Target, a PucR family transcriptional regulator from Nonomuraea mesophila (possibly a single domain of it): MLARSPDTTAALAATLDPLLARPELLTTLREYLRHGMSARATARALYVHPNTVPYRLRTIEQLLGRSLSDVTGLTDVLIALHHLDMDSAPAPAGPS

Starting design, a 77-residue minibinder: SNKEFIEIFIKKLKEKGPTTMEEVLEILEEVRAKPKSERGKRLAEFVELLIRAVFKVGKGESFEKQLDKIIEYLEKL

Backbone model:
């Protein structure tokens, strides 16, 4: 009887923390997944050079410690992104 | 209610016994029309992305294994 996988939604969302400071990488990842994991289609949608997306994806994999070419790594990232979106709370009260 | 969408989808997958990704996506479209909230629409979009991603990356595995992984992940939501 061992604890549940450390890949639980909450643990995976914390793994995405490095991307929170890198919004262009996070946007690139979301568009990549939305465009059927086509780097070319993603580059066109983001209006960037075709070489930019492969470079950003490699950086994303390094920051996350997950491969997007492996089913387990890919699904971990997908679930983590979904959890991150669900954890986006309403804006806090302003500084005033 | 988000779990209700997922539970209905899983139930239909088991009832209809799809044998292709296209059939899985057709079943999703039947269930997807029910969520009217923005949160429900986001969940339906996520489920579609998950289905497509598993079939694209895991195409070296049998359809049954790919579908089992999808159901397994959906049950963890």
């Amino acid at each position: 009887m061992l604890a549940r996988s450390p890949d639980t939604t909450a643990a995976l969302a914390a793994t995405l923390d490095p991307l929170l400071a890198r919004p262009e990488l996070l946007t690139t990842l979301r568009e990549y997944l939305r465009h059927g994991m086509s780097a070319r289609a993603t580059a066109r949608a983001l209006y960037v050079h075709p070489n930019t997306v492969p470079y950003r994806l490699r950086t994303i994999e390094q920051l996350l410690g997950r491969s997007l070419s492996d089913v387990t790594g890919l699904t971990d990232v997908l679930i983590a992104l979904h959890h991150l979106d669900m954890d986006s709370a309403p804006a806090p009260a302003g500084p005033s | 209610s988000n779990k209700e969408f997922i539970e209905i989808f899983i139930k239909k997958l088991k009832e209809k016994g799809p044998t292709t990704m296209e059939e899985v996506l057709e079943i999703l479209e039947e269930v997807r029309a029910k969520p009217k909230s923005e949160r429900g629409k986001r969940l339906a979009e996520f489920v579609e992305l998950l289905i497509r991603a598993v079939f694209k990356v895991g195409k070296g595995e049998s359809f049954e294994k790919q579908l089992d992984k999808i159901i397994e992940y959906l049950e963890k939501l």

The site was a largely helical patch on the target, running from Leu74 to Met86 and bordered by loops around Met37 and Ser69. The binder laid helix 3 along it, with helix 4 alongside. All structures and binding changes here came from computational prediction, and none was measured at the bench. Each round made substitutions in the binder and was compared with the baseline, the best design up to that point.

Round 1 made Lys41→Leu/Leu50→Ile/Val57→Leu in helix 3. Lys41 had no stable contact, Leu50 rested on target Thr75, and Val57 sat against target Met37, Ser69, Asp70, Val71 and Leu74. Predicted affinity decreased. Leu41 made no contact, Ile50 only grazed target Leu78, and Leu57 lost Met37 and Asp70. Binder Lys56 also lost its hydrogen bond to the target's Met37 backbone. Looser packing may have been responsible, but no single substitution could be blamed.

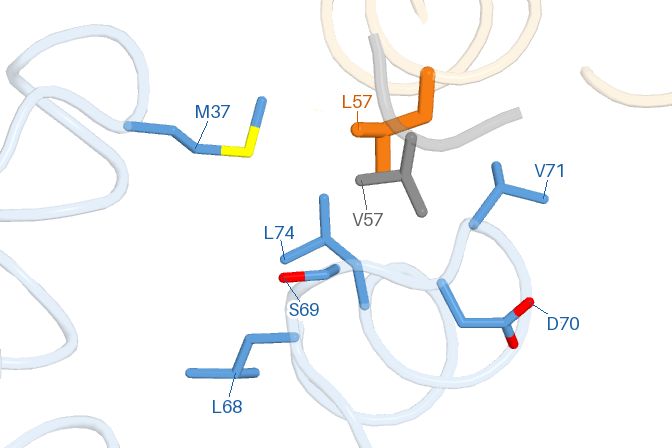
Val57→Leu by target Met37, Ser69, Val71 and Leu74, with the old side chain gray, the new one orange and target residues blue. These views use one predicted model apiece and draw its polar contacts as dashes; the text follows the consensus of the predictions, so the two can differ.

Round 2 tried Leu49→Phe in helix 3, where the leucine lightly brushed target Leu33 and Arg34. The variant was a poorer predicted binder. The ring packed against target Leu33 and Leu78, but binder Ala53 left target Leu74 and the Lys56 bond to the Met37 backbone disappeared again. The bulkier side chain probably kept its neighbors from seating.

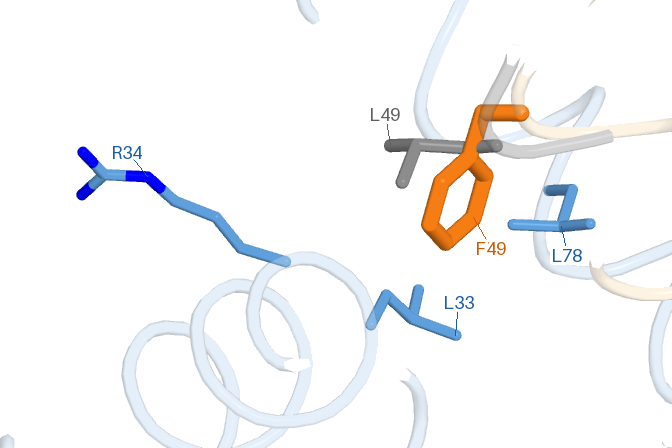
Leu49→Phe with target Leu33, Arg34 and Leu78.

In round 3, Leu77→Ala shortened the binder's last residue, which had skimmed target Ile79 and His82. Predicted affinity was essentially unchanged. Ala77 touched nothing consistently, and binder Tyr73 lost its hydrogen bond to target Thr75, so neither interaction seemed to matter much. The starting design remained the baseline.

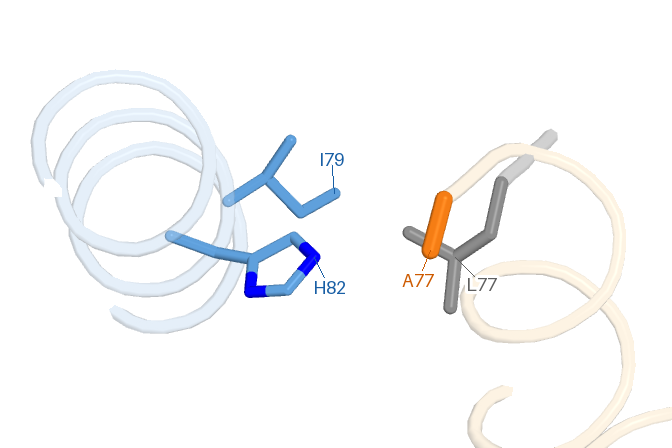
Leu77→Ala near target Ile79 and His82.

Round 4 combined Ala44→Ile/Tyr73→Arg/Lys76→Ala. Of the old residues, only Tyr73 in helix 4 engaged the target, hydrogen bonding to Thr75 and packing on Thr75 and Ile79. Predicted affinity increased greatly, and all three were carried forward. Arg73 kept those contacts and added a salt bridge to target Asp76, while Ile44 and Ala76 made none. The charge pair was the visible gain, although the other two could have helped indirectly, for instance by steadying the helices.

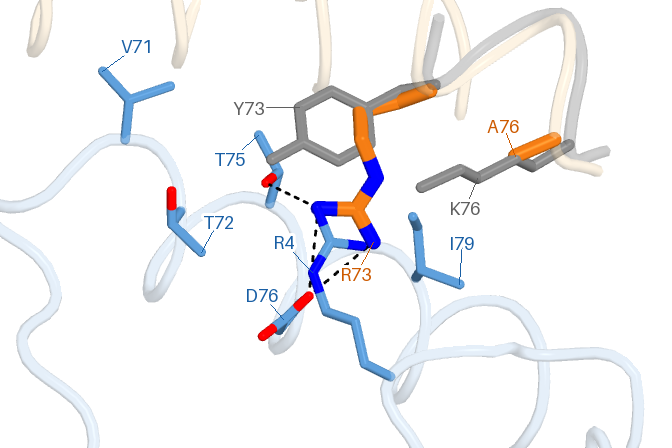
Tyr73→Arg/Lys76→Ala with target Thr75, Asp76 and Ile79.

Round 5 took Leu50→Ile alone, at the position resting on target Thr75. The predicted effect was strongly negative. Ile50 packed on target Leu78 instead. Isoleucine is as large as leucine but branches closer to the backbone, so the problem was likely one of shape. This may also have contributed to the loss in round 1.

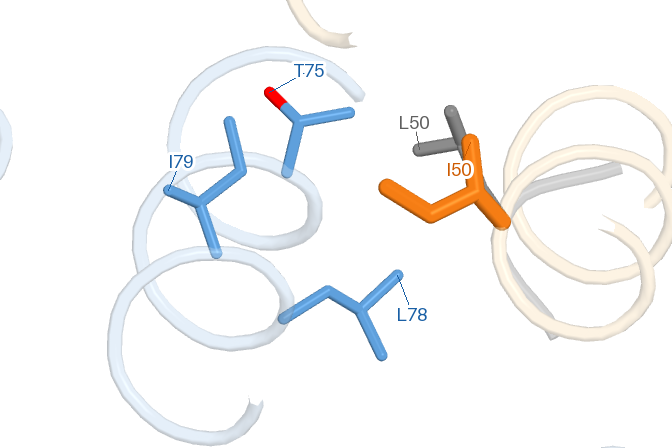
Leu50→Ile with target Thr75, Leu78 and Ile79.

Round 6 made Ile8→Leu in helix 1, where the isoleucine had no lasting target contact. Predicted affinity held level. Leu8 also stayed clear of the target, as expected of a conservative swap outside the interface. It was not kept.

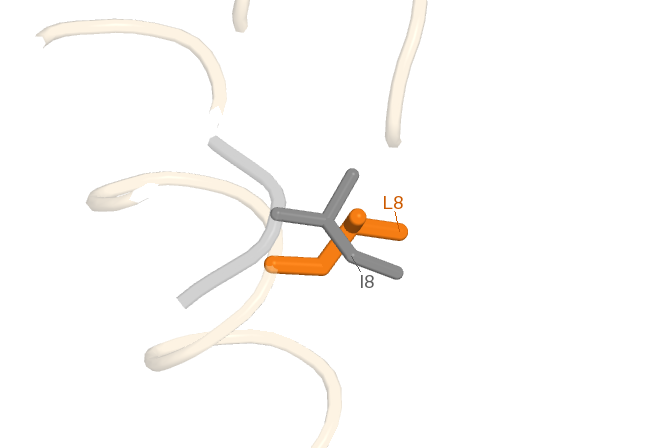
Ile8→Leu, with no target residue close enough to draw.

Round 7 introduced Arg39→Lys/Leu43→Glu/Phe46→Lys along helix 3. Arg39 lay on target Met86, Leu43 just reached target His82, and Phe46 packed on target Leu78, Ile79 and His82. Predicted affinity decreased sharply, and the binder could no longer be placed reliably. Putting charges where nonpolar side chains had covered a mostly hydrophobic surface was a plausible cause.

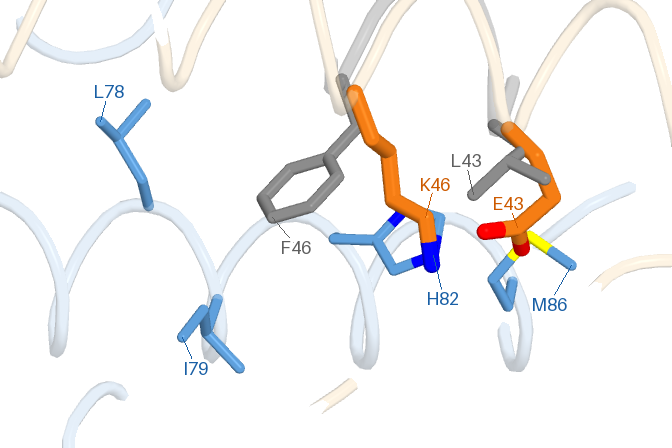
Phe46→Lys/Leu43→Glu laid onto the earlier design's pose, with target Leu78, Ile79, His82 and Met86.

Round 8 made Arg39→Met/Phe46→Leu/Lys56→Leu. Arg39 and Phe46 had the contacts just described, and Lys56 packed on target Met37 and hydrogen bonded to the backbone of target Gly36. This was a far poorer predicted binder, with an uncertain binding mode. Hydrophobicity alone apparently did not suffice: leucine covers less surface than phenylalanine and cannot donate lysine's side-chain hydrogen bond.

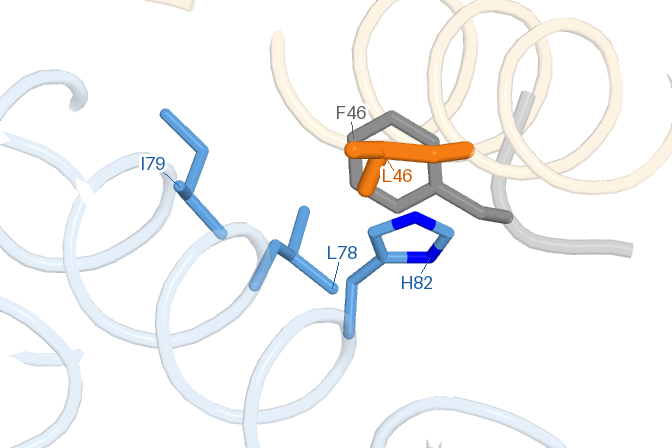
Phe46→Leu with target Leu78, Ile79 and His82.

Round 9 placed Gly17→Lys in a binder loop with no steady target contact. The predicted effect was neutral. The lysine found no partner on the target either, and the round 4 design stayed the baseline.

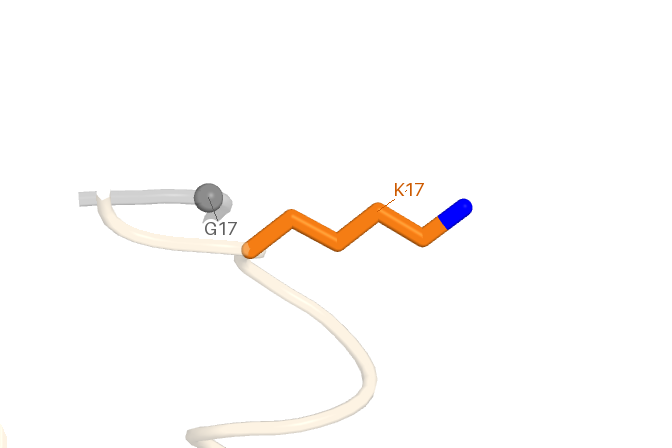
Gly17→Lys, with no target residue within drawing range.

In round 10, Arg73→Val replaced the residue that packed on target Thr75 and Ile79, hydrogen bonded to Thr75 and paired with target Asp76. Predicted affinity barely moved, and the baseline stood. Val73 kept only the packing, while binder Lys69 gained a contact with Thr75 and binder Leu50 lost one. The salt bridge thus looked dispensable, which left the gain in round 4 without a clear explanation. It also suggested that losing the Thr75 contact was not the whole story in round 5.

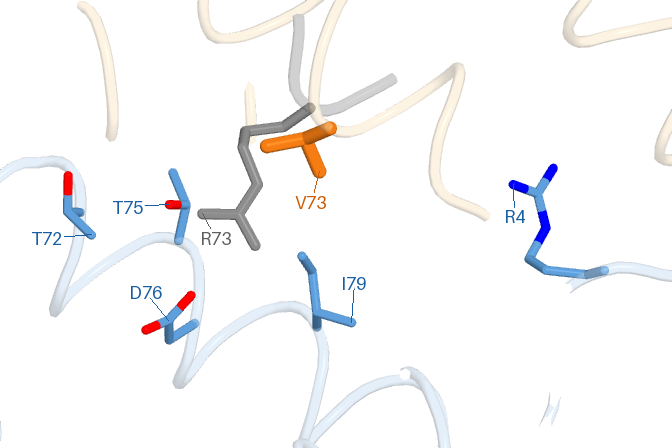
Arg73→Val with target Thr75, Asp76 and Ile79.

Round 11 tried Arg42→Ile in helix 3. The arginine had packed on target Met86 and hydrogen bonded to the backbone of target Asp85. The predicted effect was positive, and this design became the baseline. Ile42 packed on both residues. Binder Leu43 and Leu77 settled against target His82, and binder Glu45 formed a salt bridge with target Arg34. A compact hydrophobic side chain may have let the helix sit more snugly, outweighing the lost bond.

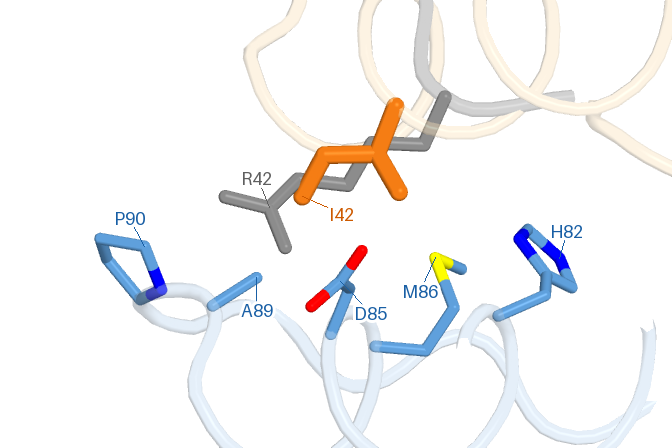
Arg42→Ile with target His82, Asp85 and Met86.

Round 12 made Phe46→Tyr/Val57→Leu/Ala76→Gln. Phe46 covered target Leu78, Ile79 and His82, Val57 lay between target Met37 and the Ser69 to Leu74 stretch, and Ala76 had no contact. Predicted affinity stayed about the same, so none was kept. Tyr46 traded Ile79 for target Leu81 and Asp85, hydrogen bonding to the latter. Leu57 lost Asp70, and Gln76 reached target Ile79 and made a backbone hydrogen bond with target His83. Binder Leu49 and Ala53 also gained packing, but the added contacts brought no net predicted benefit.

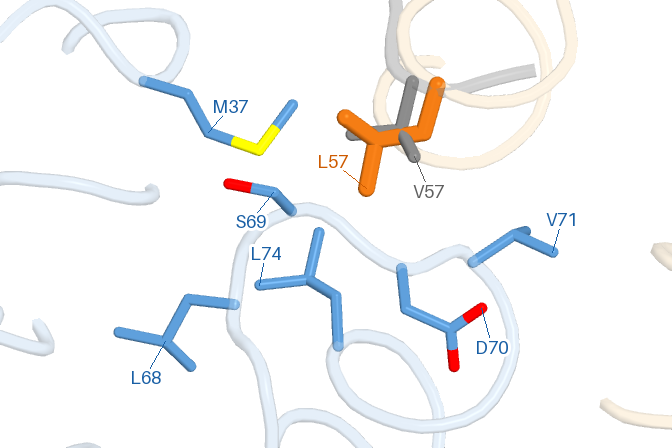
Val57→Leu amid target Met37, Ser69, Asp70, Val71 and Leu74.

Round 13 applied Leu49→Val/Leu50→Arg/Lys56→His. The leucines had packed on target Arg34 and Thr75 respectively, and Lys56 had bonded to the target's Gly36 and Met37 backbone. Predicted affinity decreased steeply, and no dependable pose emerged. Burying a charge at position 50 and shortening the reach at position 56 were both plausible causes.

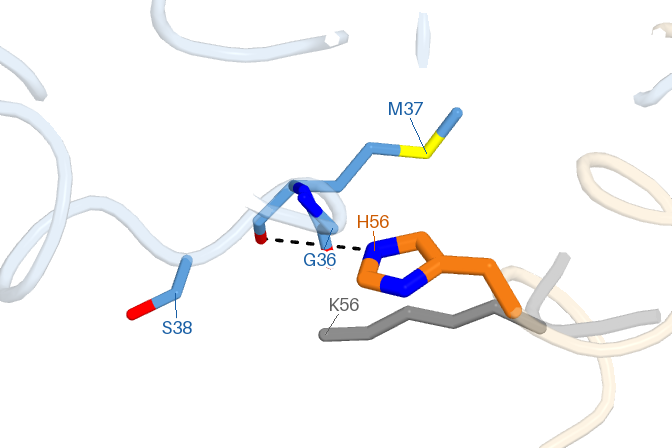
Lys56→His with target Gly36, Met37 and Ser38.

Round 14 made Phe46→Tyr/Leu50→Ala/Ala53→His on successive turns of helix 3, facing target Leu78, Thr75 and Leu74 respectively. The predicted effect was heavily negative, leaving the binder's position unresolved. Since Tyr46 had been tolerated in round 12, suspicion fell on a gap at position 50 or crowding at position 53.

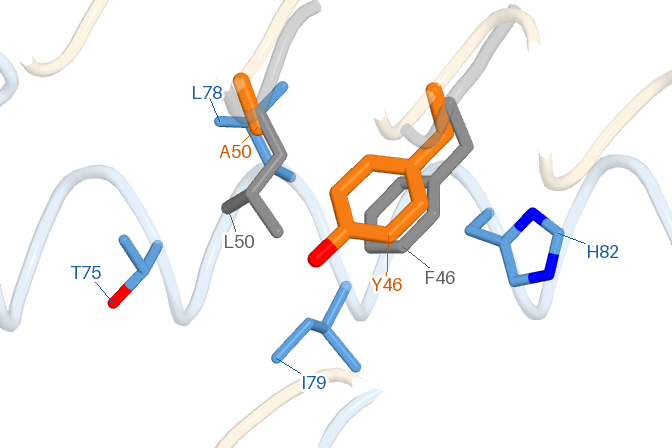
Phe46→Tyr/Leu50→Ala laid onto the earlier design's pose, with target Thr75, Leu78, Ile79 and His82.

Round 15 isolated Val57→Leu, at the position touching target Met37, Ser69, Asp70, Val71 and Leu74. The variant was a comparable predicted binder and was not adopted. Leu57 kept all but Asp70, and binder Leu49 picked up target Leu33 and Leu78. This spot seemed to accept either aliphatic residue, making Leu57 a less likely culprit in round 1.

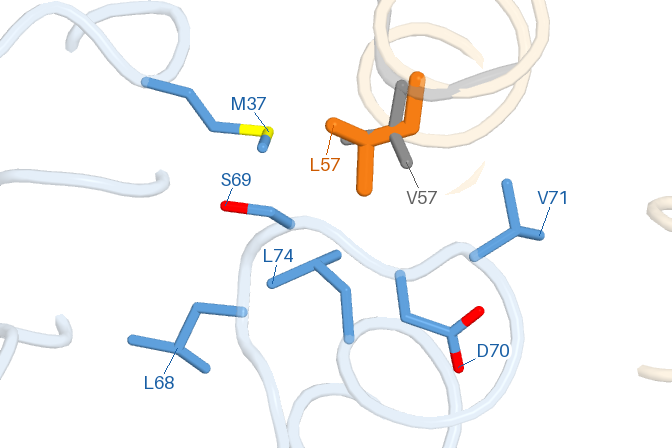
Val57→Leu with target Met37, Ser69, Asp70, Val71 and Leu74.

Round 16 combined Phe46→Ala/Lys56→Ser/Arg73→Phe. Phe46 had covered target Leu78, Ile79 and His82, Lys56 had held the target's Gly36 and Met37 backbone, and Arg73 had engaged target Thr75, Asp76 and Ile79. Predicted affinity decreased by a wide margin. The binder shifted: Ala46 lost steady contact, Ser56 only brushed Met37, and Phe73 kept just Thr75. Because position 73 had accepted valine, the two truncations were the likelier causes.

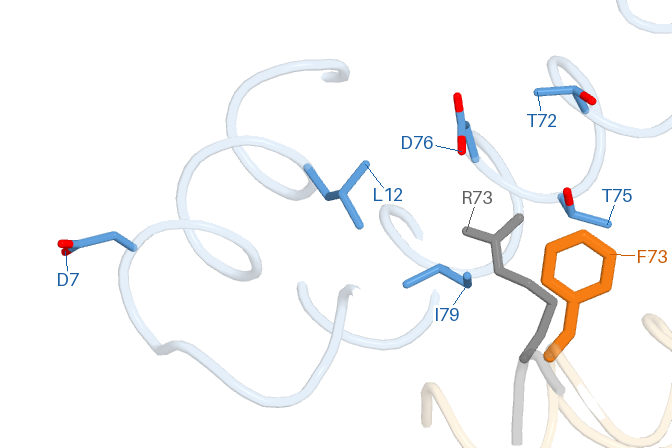
Arg73→Phe with target Thr75, Asp76 and Ile79.

Round 17 made Leu43→Pro/Phe46→Tyr/Val57→Leu. Leu43 had packed on target His82, Phe46 on target Leu78, Ile79 and His82, and Val57 on the patch around target Val71. The result was a much poorer predicted binder. Pro43 still touched His82, Tyr46 hydrogen bonded to target Asp85 and the Leu81 backbone, and Leu57 kept most of its packing. However, the pose moved, with binder Arg39 leaving target Met86 and binder Arg73 leaving target Ile79. The other two substitutions had been tolerated together in round 12, so proline probably distorted helix 3.

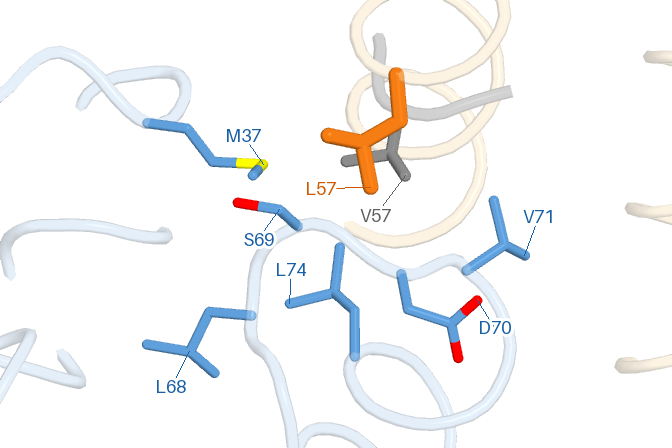
Val57→Leu beside target Met37, Ser69, Val71 and Leu74.

The best design overall came from round 11 and carried Arg42→Ile/Ala44→Ile/Tyr73→Arg/Lys76→Ala. It was a far better predicted binder than the start, with a confidently modelled interface.

Final design: SNKEFIEIFIKKLKEKGPTTMEEVLEILEEVRAKPKSERGKILIEFVELLIRAVFKVGKGESFEKQLDKIIERLEAL

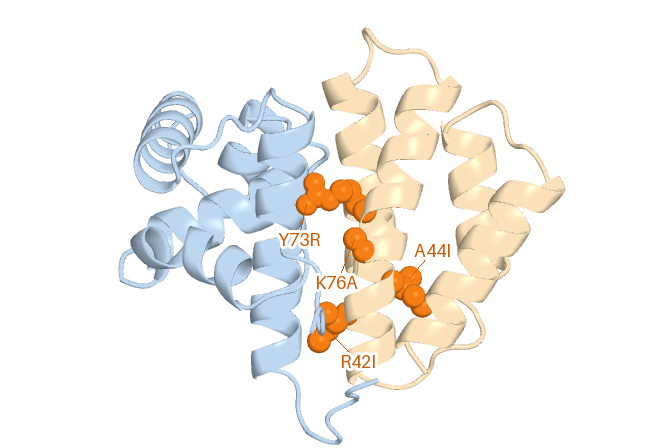
The final complex, with the target pale blue, the binder pale orange and side chains that differ from the start as orange spheres.

For this target, the predictions favor an unbroken helix 3 with a closely fitted nonpolar face. On the binder, that means isoleucine at 42 against target Met86, leucine at 43 on target His82, an aromatic ring at 46 over target Leu78 and His82, and leucines at 49 and 50. Small Ala53 and valine or leucine at 57 cover target Leu74 and its surroundings. Lys56 and Arg39 tie the two ends to the target backbone, although the cases for positions 39, 43, 46, 53 and 56 rest on combined substitutions. Position 73 packs on target Thr75 and Ile79 and can be arginine or valine, with Ile44 and Ala76 best retained alongside it.

The predictions disfavor isoleucine at 50 and phenylalanine at 49. With less certainty, they also argue against charges on the nonpolar face, smaller residues at 46, 50 or 56, bulk at 53 and proline within helix 3.